An antibody Fv against an acyl carrier protein from Nostocales

The starting design was an antibody Fv whose heavy chain (HC) and light chain (LC) sat side by side across the helices and adjoining loops of an acyl carrier protein from Nostocales. A computational model judged predicted interfaces throughout, so both the structures and the changes in binding were calculated, not measured. Residues are numbered sequentially along each chain, not by an antibody scheme.

Target sequence: MSNAEQLNIERTVLELLEYFVCEAGQKPQLTDILIDDLKVDGDDFGMDFVLELQRKFQIKIPAKEWNEVFTVQDVVNLVKRFYQ

Starting design: VH: DVQLQESGPSLVKPSQTLSLTCSVTGDSVSSGYWSWIRKFPGNRLEYMGFVDYDGDAYYNPSLKSRISITRDTSKNQYYLDLNSVTTEDTATYYCANGFLDYWGQGTLVTVSA VL: DIVLTQSPATLSVTPGNSVSLSCRASQSVNRQLHWYQQKSHESPRLLIKYASTLASGIPSRFSGSGSGTDFTLSINSVETEDFGMYFCQQSLGSTTTFGGGTKLEIK

Predicted starting complex, target first:
């Protein structure tokens, strides 16, 4: 995976989190902890975020994979794993 | 500038299949999520399901045995088929994009003998 | 399914006054709660997305608040074109659901 592709995944995840998940004016960071910093409860991101993420990268992520996602960096890593 | 337009019959007999078409302009059916929603007499809205960018469909469990949502990307259309209808399926049917910010005008379908 | 309960069922108001409409979810939906207006013989129109974000082209007299289970749509200084049905909708679960609606009518 190229540096350009990796940066595009990171940027896209951050943009989608800002749009679908974050409160108005909140800017998410890769180091953010989802439950503490973004107030997302466990594996409940909401259907809209997950659907748009999958569409942007043309991937399908099984629901069980979200059980091990706790940080914004974990979201990025999950996308990288399925994008290949 | 996305526009959606429902078409199909306004009257369907019980036990038959209700078939509707949604024509989409201003966006490609192959690049998004496309939904069907219905509104019953008495203002109750029910989400029916959607078809995704790969053509895979996802349905409200209450309808799963009777519903099919398909698409034709060459015509930029997607479709609703609802099998074995009863008078309880009388409703206004809407097509909409996946995030429900663009809706068609709605089409009333009456199920009556 | 996540049940959305709207109250009141009907709200009568004189134009110029302000109102608040309630939507309560049977379980937390975080901020995945949206508000629609539907006037007679029209399609639903998105007003508020993700609890508090005003949709494009919607007048600023509309606002949304809440998170989790309790949500409010506020209309500041109701205008005659605002009368009609208002629905909430959640997008947290795998199956989207709508509230039963509130009818806003002229007093």
């Amino acid at each position: 995976m190229s540096n350009a592709e990796q940066l595009n995944i990171e940027r896209t995840v951050l943009e989608l989190l800002e749009y679908f998940v974050c409160e108005a004016g909140q800017k998410p960071q890769l180091t953010d902890i989802l439950i503490d910093d973004l107030k997302v409860d466990g594996d409940d991101f909401g259907m809209d975020f997950v659907l748009e993420l999958q569409r942007k990268f043309q991937i399908k992520i099984p629901a069980k994979e979200w059980n091990e996602v706790f940080t914004v960096q974990d979201v990025v890593n999950l996308v990288k794993r399925f994008y290949q | 500038d996305v526009q959606l337009q429902e078409s199909g019959p306004s009257l369907v007999k019980p036990s038959q299949t209700l078939s509707l078409t949604c024509s989409v302009t201003g966006d490609s059916v192959s690049s998004g999520y496309w939904s069907w929603i219905r509104k019953f007499p008495g203002n109750r809205l029910e989400y029916m399901g959607f078809v995704d960018y790969d053509g895979d469909a996802y349905y409200n469990p209450s309808l799963k045995s009777r519903i099919s949502i398909t698409r034709d990307t060459s015509k930029n259309q997607y479709y609703l088929d609802l099998n074995s209808v009863t008078t309880e399926d009388t409703a206004t049917y809407y097509c909409a994009n996946g995030f429900l910010d663009y809706w068609g005008q709605g089409t009333l379908v009456t199920v009556s003998a | 399914d996540i049940v959305l309960t709207q109250s009141p069922a009907t709200l009568s108001v004189t134009p110029g006054n302000s109102v608040s409409l309630s939507c309560r979810a049977s379980q937390s939906v975080n901020r995945q709660l949206h508000w629609y207006q539907q006037k007679s013989h029209e399609s639903p129109r998105l007003l508020i997305k993700y609890a508090s974000t005003l949709a494009s082209g919607i007048p600023s007299r509309f606002s949304g608040s809440g998170s989790g289970t309790d949500f409010t749509l506020s209309i500041n200084s109701v205008e005659t074109e605002d009368f009609g049905m208002y629905f909430c909708q959640q997008s947290l679960g795998s199956t989207t659901t709508f509230g039963g609606g509130t009818k806003l009518e002229i007093k």

The HC covered the target's helix from D48 to R55 and the loop after it. HC Y33 and F50 rested on target L51, HC Y53 lay along target Q54, R55, Q58 and K60, and HC D52, D54 and D56 formed salt bridges with that lysine. HC F99, in CDR-H3, met LC Y50 over target F20 and D48. The rest of the LC reached the target's Y19 to E23 stretch and its D44 to M47 segment, largely through hydrogen bonds to the backbone. This was the first working design.

The first variant combined D to S at HC position 52 with Q to F at LC position 32, and predicted binding was much weaker. HC D52 had paired with target K60, while LC Q32 had hydrogen-bonded to the backbone of target F20 and rested against G46. Serine has no charge and phenylalanine cannot make that bond. The variant could not be placed reliably on the target, and either change might have been responsible.

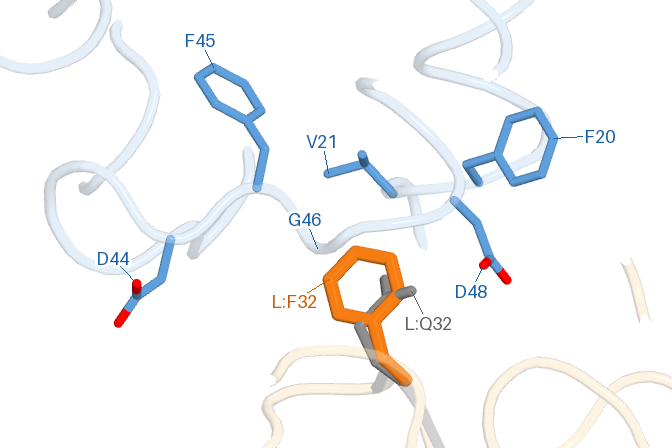
Q to F at LC position 32, laid onto the earlier pose near target F20, G46 and D48, with the old side chain gray, the new one orange and the target blue. In every panel, a dashed line is a polar contact in that particular model; the text goes by what most predictions agree on, which may be fewer bonds.

The next variant paired D to Y at HC position 52 with D to E at HC position 54. The modelled interaction got far weaker. Both aspartates had formed salt bridges with target K60. Glutamate keeps the charge but carries it farther out, whereas tyrosine replaces it with a bulky neutral ring. With no dependable pose, their effects could not be separated.

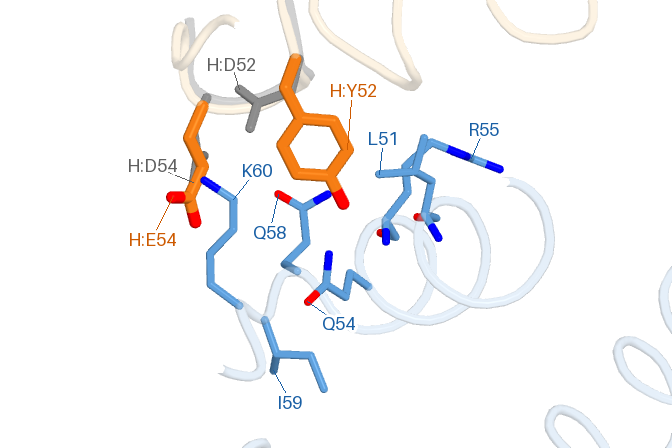
D to Y at HC position 52 and D to E at HC position 54, overlaid on the earlier pose beside target Q54, R55 and K60.

Changing Q to L at LC position 32 alone was predicted to be strongly deleterious, and no convincing complex emerged. Leucine is close to glutamine in size but has no amide to offer the backbone of target F20. Phenylalanine shares that shortcoming, which suggests that this site needs a polar group as well as something to fill the space by target G46.

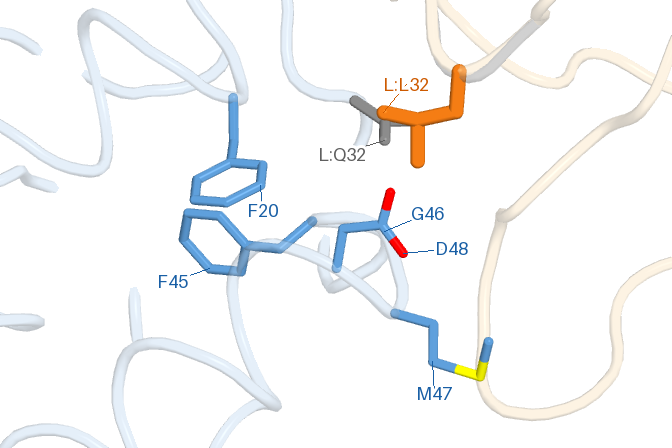
Q to L at LC position 32, superimposed on the earlier pose with target F20, G46 and D48.

With Y to M at LC position 50, predicted binding was much weaker. This CDR-L2 tyrosine had lain against target F20 and D48 and hydrogen-bonded to the aspartate. Methionine is hydrophobic but supplies neither a flat ring nor a hydroxyl. Its own contacts remained uncertain, though a site with neighbouring aromatic and acidic residues plausibly suits both parts of a tyrosine.

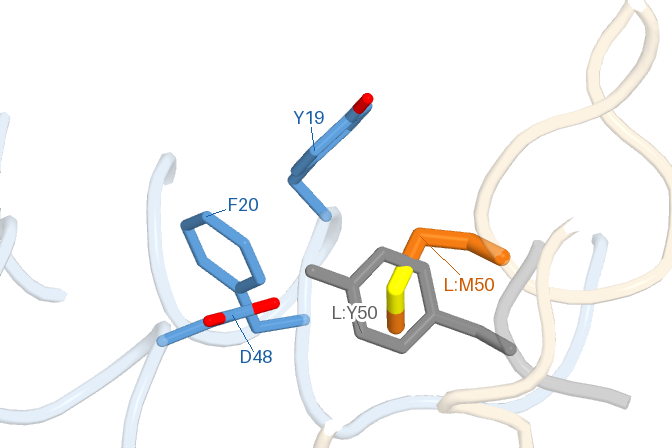
Y to M at LC position 50, with target Y19, F20 and D48.

D to N at HC position 56 weakened the modelled interaction sharply, leaving no trustworthy pose. Asparagine nearly matches aspartate in shape, so the main difference was the charge that had supported a salt bridge to target K60. Apparently the neighbouring aspartates in CDR-H2 could not make up for it.

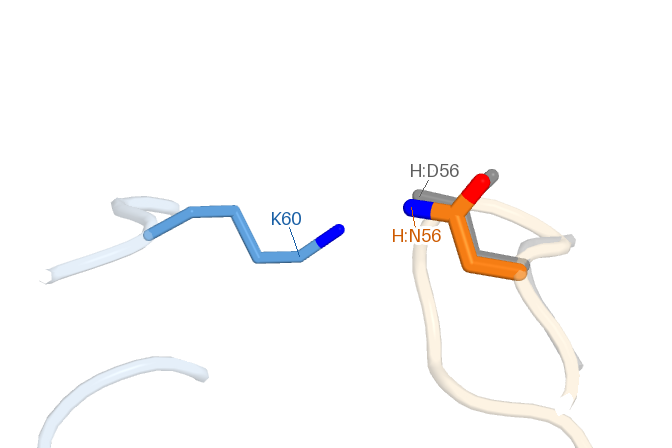
D to N at HC position 56, placed on the earlier pose next to target K60.

A framework change, K to L at LC position 49, was predicted to be highly deleterious. The lysine had made a hydrogen bond to target Y19, which the shorter, nonpolar leucine could not reproduce. The binding arrangement became uncertain, so it was unclear whether the lost bond or some effect on the adjacent CDR-L2 mattered more.

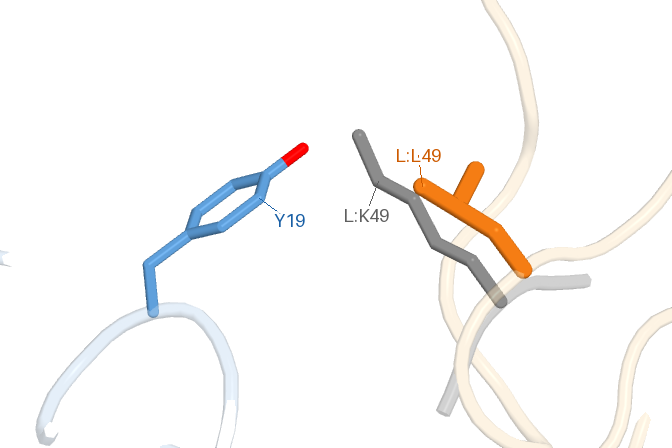
K to L at LC position 49, alongside target Y19.

When D to Y at HC position 52 was tried by itself, predicted binding was far weaker, again without a reliable complex. This change was therefore enough to do the damage without the glutamate at HC position 54. Serine and tyrosine differ greatly in size, yet neither can form a salt bridge to target K60, making lost charge a reasonable common explanation.

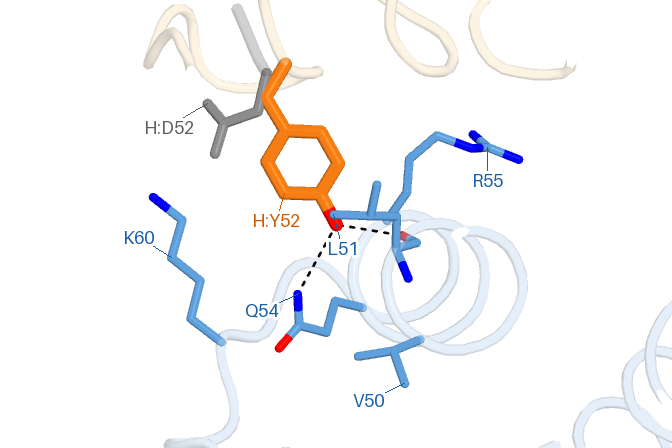
D to Y at HC position 52, with target L51, Q54, R55 and K60.

For D to W at HC position 54, the modelled interaction got weaker. The tryptophan gave up the salt bridge and instead lay against target Q58, I59 and K60. HC D56 now packed against K60 and HC Y58 hydrogen-bonded to it, while HC Y53 stopped packing there. Farther away, HC F50 gained contact with target M47, but LC N30 and R31 lost their bonds to the backbone of target D44 and V21, respectively. The added packing seemingly did not repay the polar losses, and the starting design remained the working design.

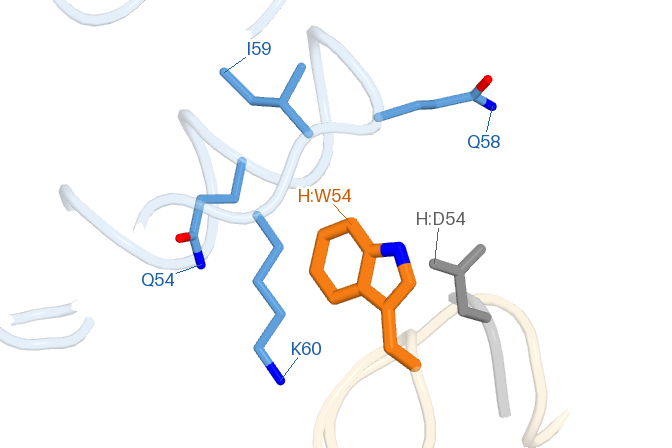
D to W at HC position 54, near target Q58, I59 and K60.

Together, R to L at LC position 31 and G to A at LC position 93 were predicted to be beneficial. The arginine had hydrogen-bonded to the backbone of target V21 and C22 and packed against E23, and leucine kept only the packing. The alanine, like the glycine before it, just grazed target M47. These contacts do not explain the gain. Leucine has less flexibility to lose on binding, and alanine might steady CDR-L3, but neither was tested alone. Both changes were carried into the new working design.

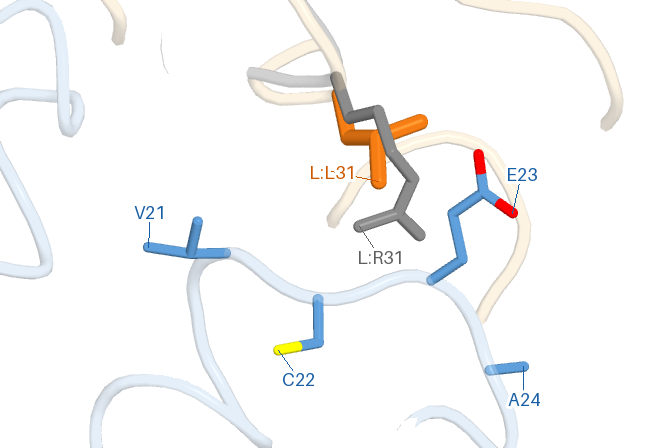
R to L at LC position 31, with target V21, C22 and E23.

On that background, N to F at LC position 30 made predicted binding much weaker. The asparagine had hydrogen-bonded to the backbone of target D44, whereas the phenylalanine settled against target E15 and E18 in a shifted pose. Across the interface, HC D54 gained packing with target K60, but HC Y53 lost its backbone bond to Q54 and its packing on Q54 and R55. The small polar residue had probably helped hold the Fv in register.

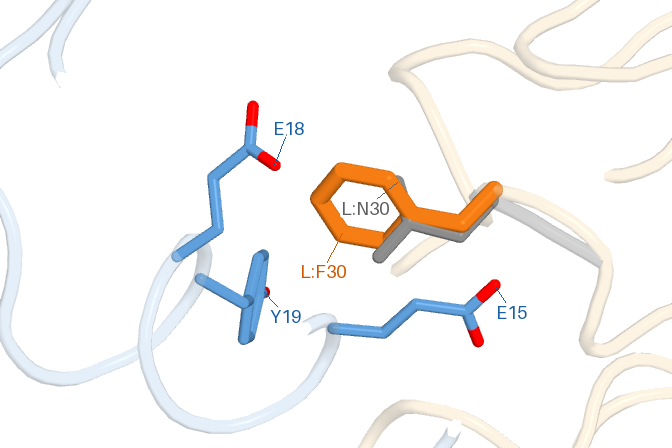
N to F at LC position 30, with the old binder laid onto the new pose near target E15, E18 and Y19.

Y to R at HC position 58 was predicted to be strongly deleterious. The tyrosine had only brushed target K60, and the arginine variant had no well-defined pose. So slight a contact explains little, although a new positive charge might have repelled the lysine or competed with it for the CDR-H2 aspartates.

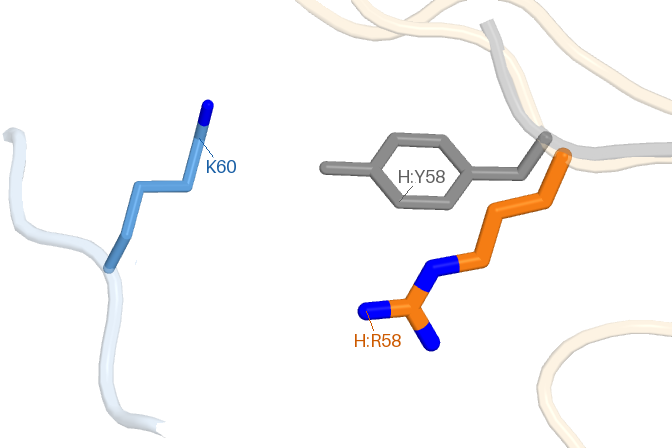
Y to R at HC position 58, overlaid on the earlier pose beside target K60.

Combining S to T at HC position 31 with F to Y at HC position 50 left the modelled interaction far weaker. The serine had bonded to target R55 through its own backbone, and the phenylalanine had packed against target L51. Threonine adds a branch, and tyrosine would bring a hydroxyl to a hydrophobic contact. Either might have interfered, but no credible complex was available to distinguish them.

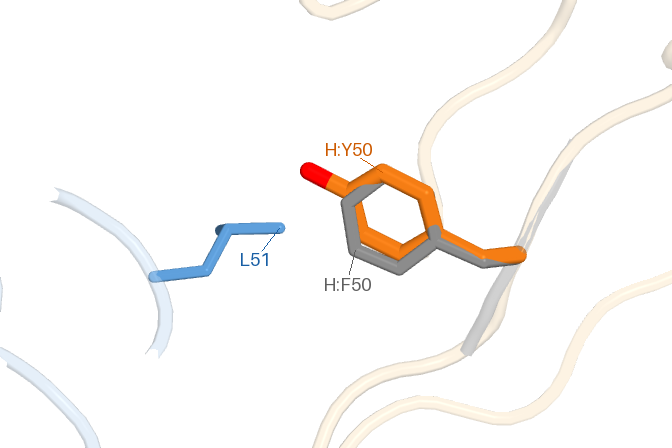
F to Y at HC position 50, superimposed on the earlier pose next to target L51.

Predicted binding was much weaker with L to A at LC position 92, and the Fv's placement was uncertain. In the working design, this CDR-L3 leucine packed against target D44 and made a backbone-to-backbone hydrogen bond with target M47. Alanine retains the atoms for that bond, so the loss more likely came from removing a side chain that covered the target loop and perhaps kept the backbones aligned.

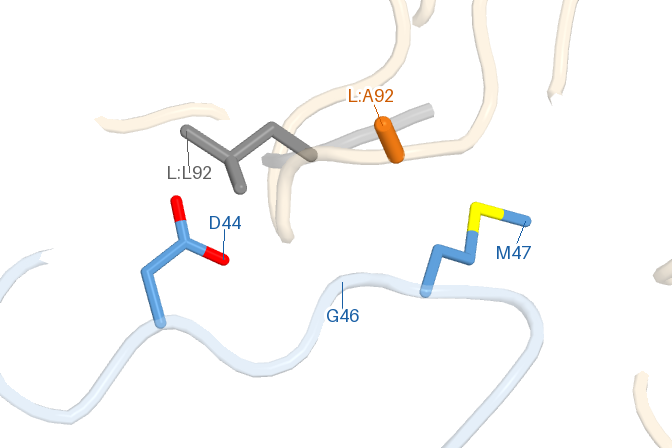
L to A at LC position 92, with target D44, G46 and M47.

A lone change of S to L at HC position 31 was predicted to be highly deleterious and gave no dependable pose. The contacts offer no clear reason, since the bond to target R55 came from the backbone, which leucine also has. Both replacements tried here were larger and less polar than serine and may have disturbed CDR-H1, although threonine was never tested alone.

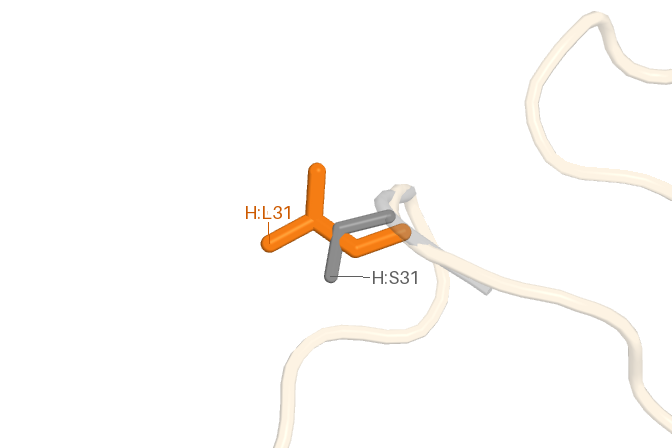
S to L at HC position 31, laid onto the earlier pose, with no target residue near enough to be drawn.

After F to H at HC position 99, the modelled interaction got much weaker. The phenylalanine had packed against target F20, D48 and E52, between the regions held by the two chains. Histidine might seem suited to the nearby acids, but it is smaller, more polar and often uncharged. No reliable complex was found, which suggests that the hydrophobic ring mattered more.

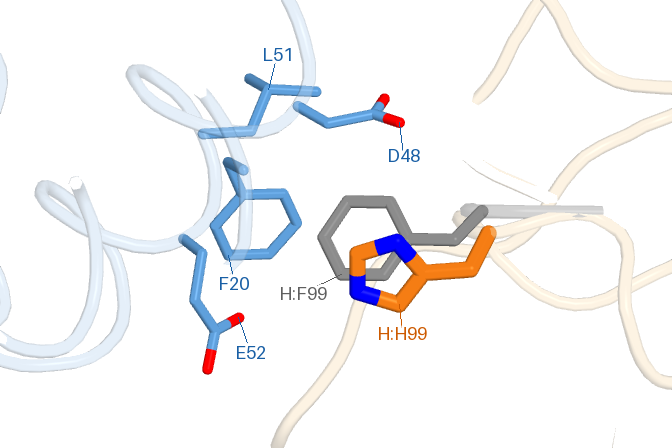
F to H at HC position 99, placed on the earlier pose among target F20, D48 and E52.

With Y to W at HC position 33, predicted binding was stronger. The tyrosine had hydrogen-bonded to the backbone of target L51 and packed against L51 and R55. Tryptophan gave up that bond and the R55 contact, spreading instead over target D48, L51 and E52. HC F50 also gained packing with target M47, while HC Y53 lost its contacts with target Q54 and LC S91 lost its bond to target D48. Broader coverage of the helix by the indole presumably outweighed those losses, and the change was kept.

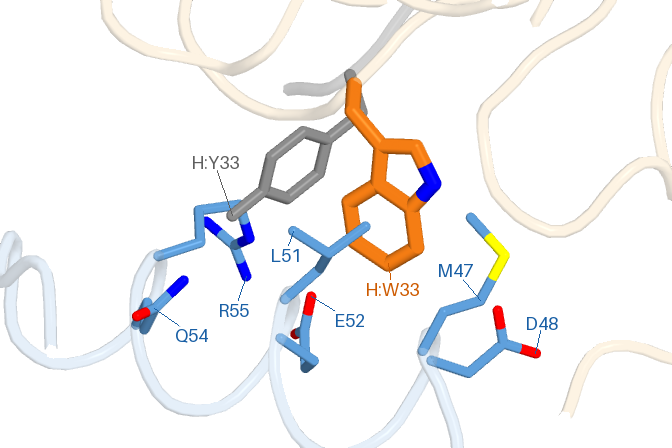
Y to W at HC position 33, with target D48, L51, E52 and R55.

That variant was the best design of the run, carrying HC W33, LC L31 and LC A93. Its interface was modelled with confidence, and its predicted binding was much stronger than that of the starting design.

Final design: VH: DVQLQESGPSLVKPSQTLSLTCSVTGDSVSSGWWSWIRKFPGNRLEYMGFVDYDGDAYYNPSLKSRISITRDTSKNQYYLDLNSVTTEDTATYYCANGFLDYWGQGTLVTVSA VL: DIVLTQSPATLSVTPGNSVSLSCRASQSVNLQLHWYQQKSHESPRLLIKYASTLASGIPSRFSGSGSGTDFTLSINSVETEDFGMYFCQQSLASTTTFGGGTKLEIK

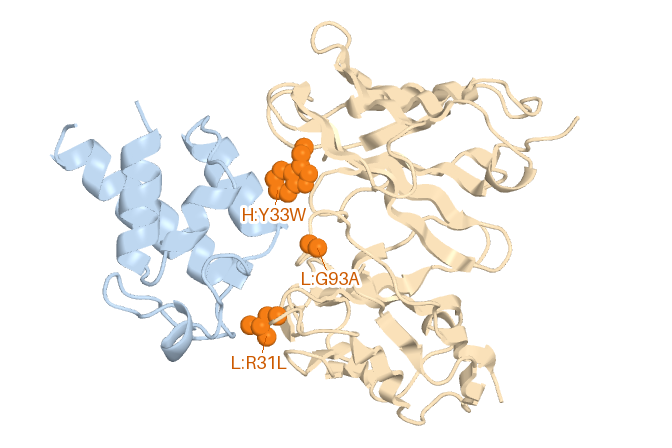
The whole final complex, with the target pale blue, the binder pale orange and the side chains that differ from the start shown as orange spheres.

For this target, the predictions favor aromatic coverage of the surface formed by F20 and M47 to E52, with tryptophan at HC position 33, phenylalanine at HC position 99 and tyrosine at LC position 50. HC F50 and Y53 extend that coverage, although neither was changed alone. Target K60 is best met by aspartates at HC positions 52, 54 and 56. On the LC, the predictions favor polar N30, Q32 and K49 facing target D44, F20 and Y19, respectively, a leucine at position 92 against D44, and L31 and A93 as a pair. They argue against removing negative charge or adding positive charge near K60, putting hydrophobic side chains at LC positions 30, 32 or 49, shrinking LC L92, or enlarging HC S31.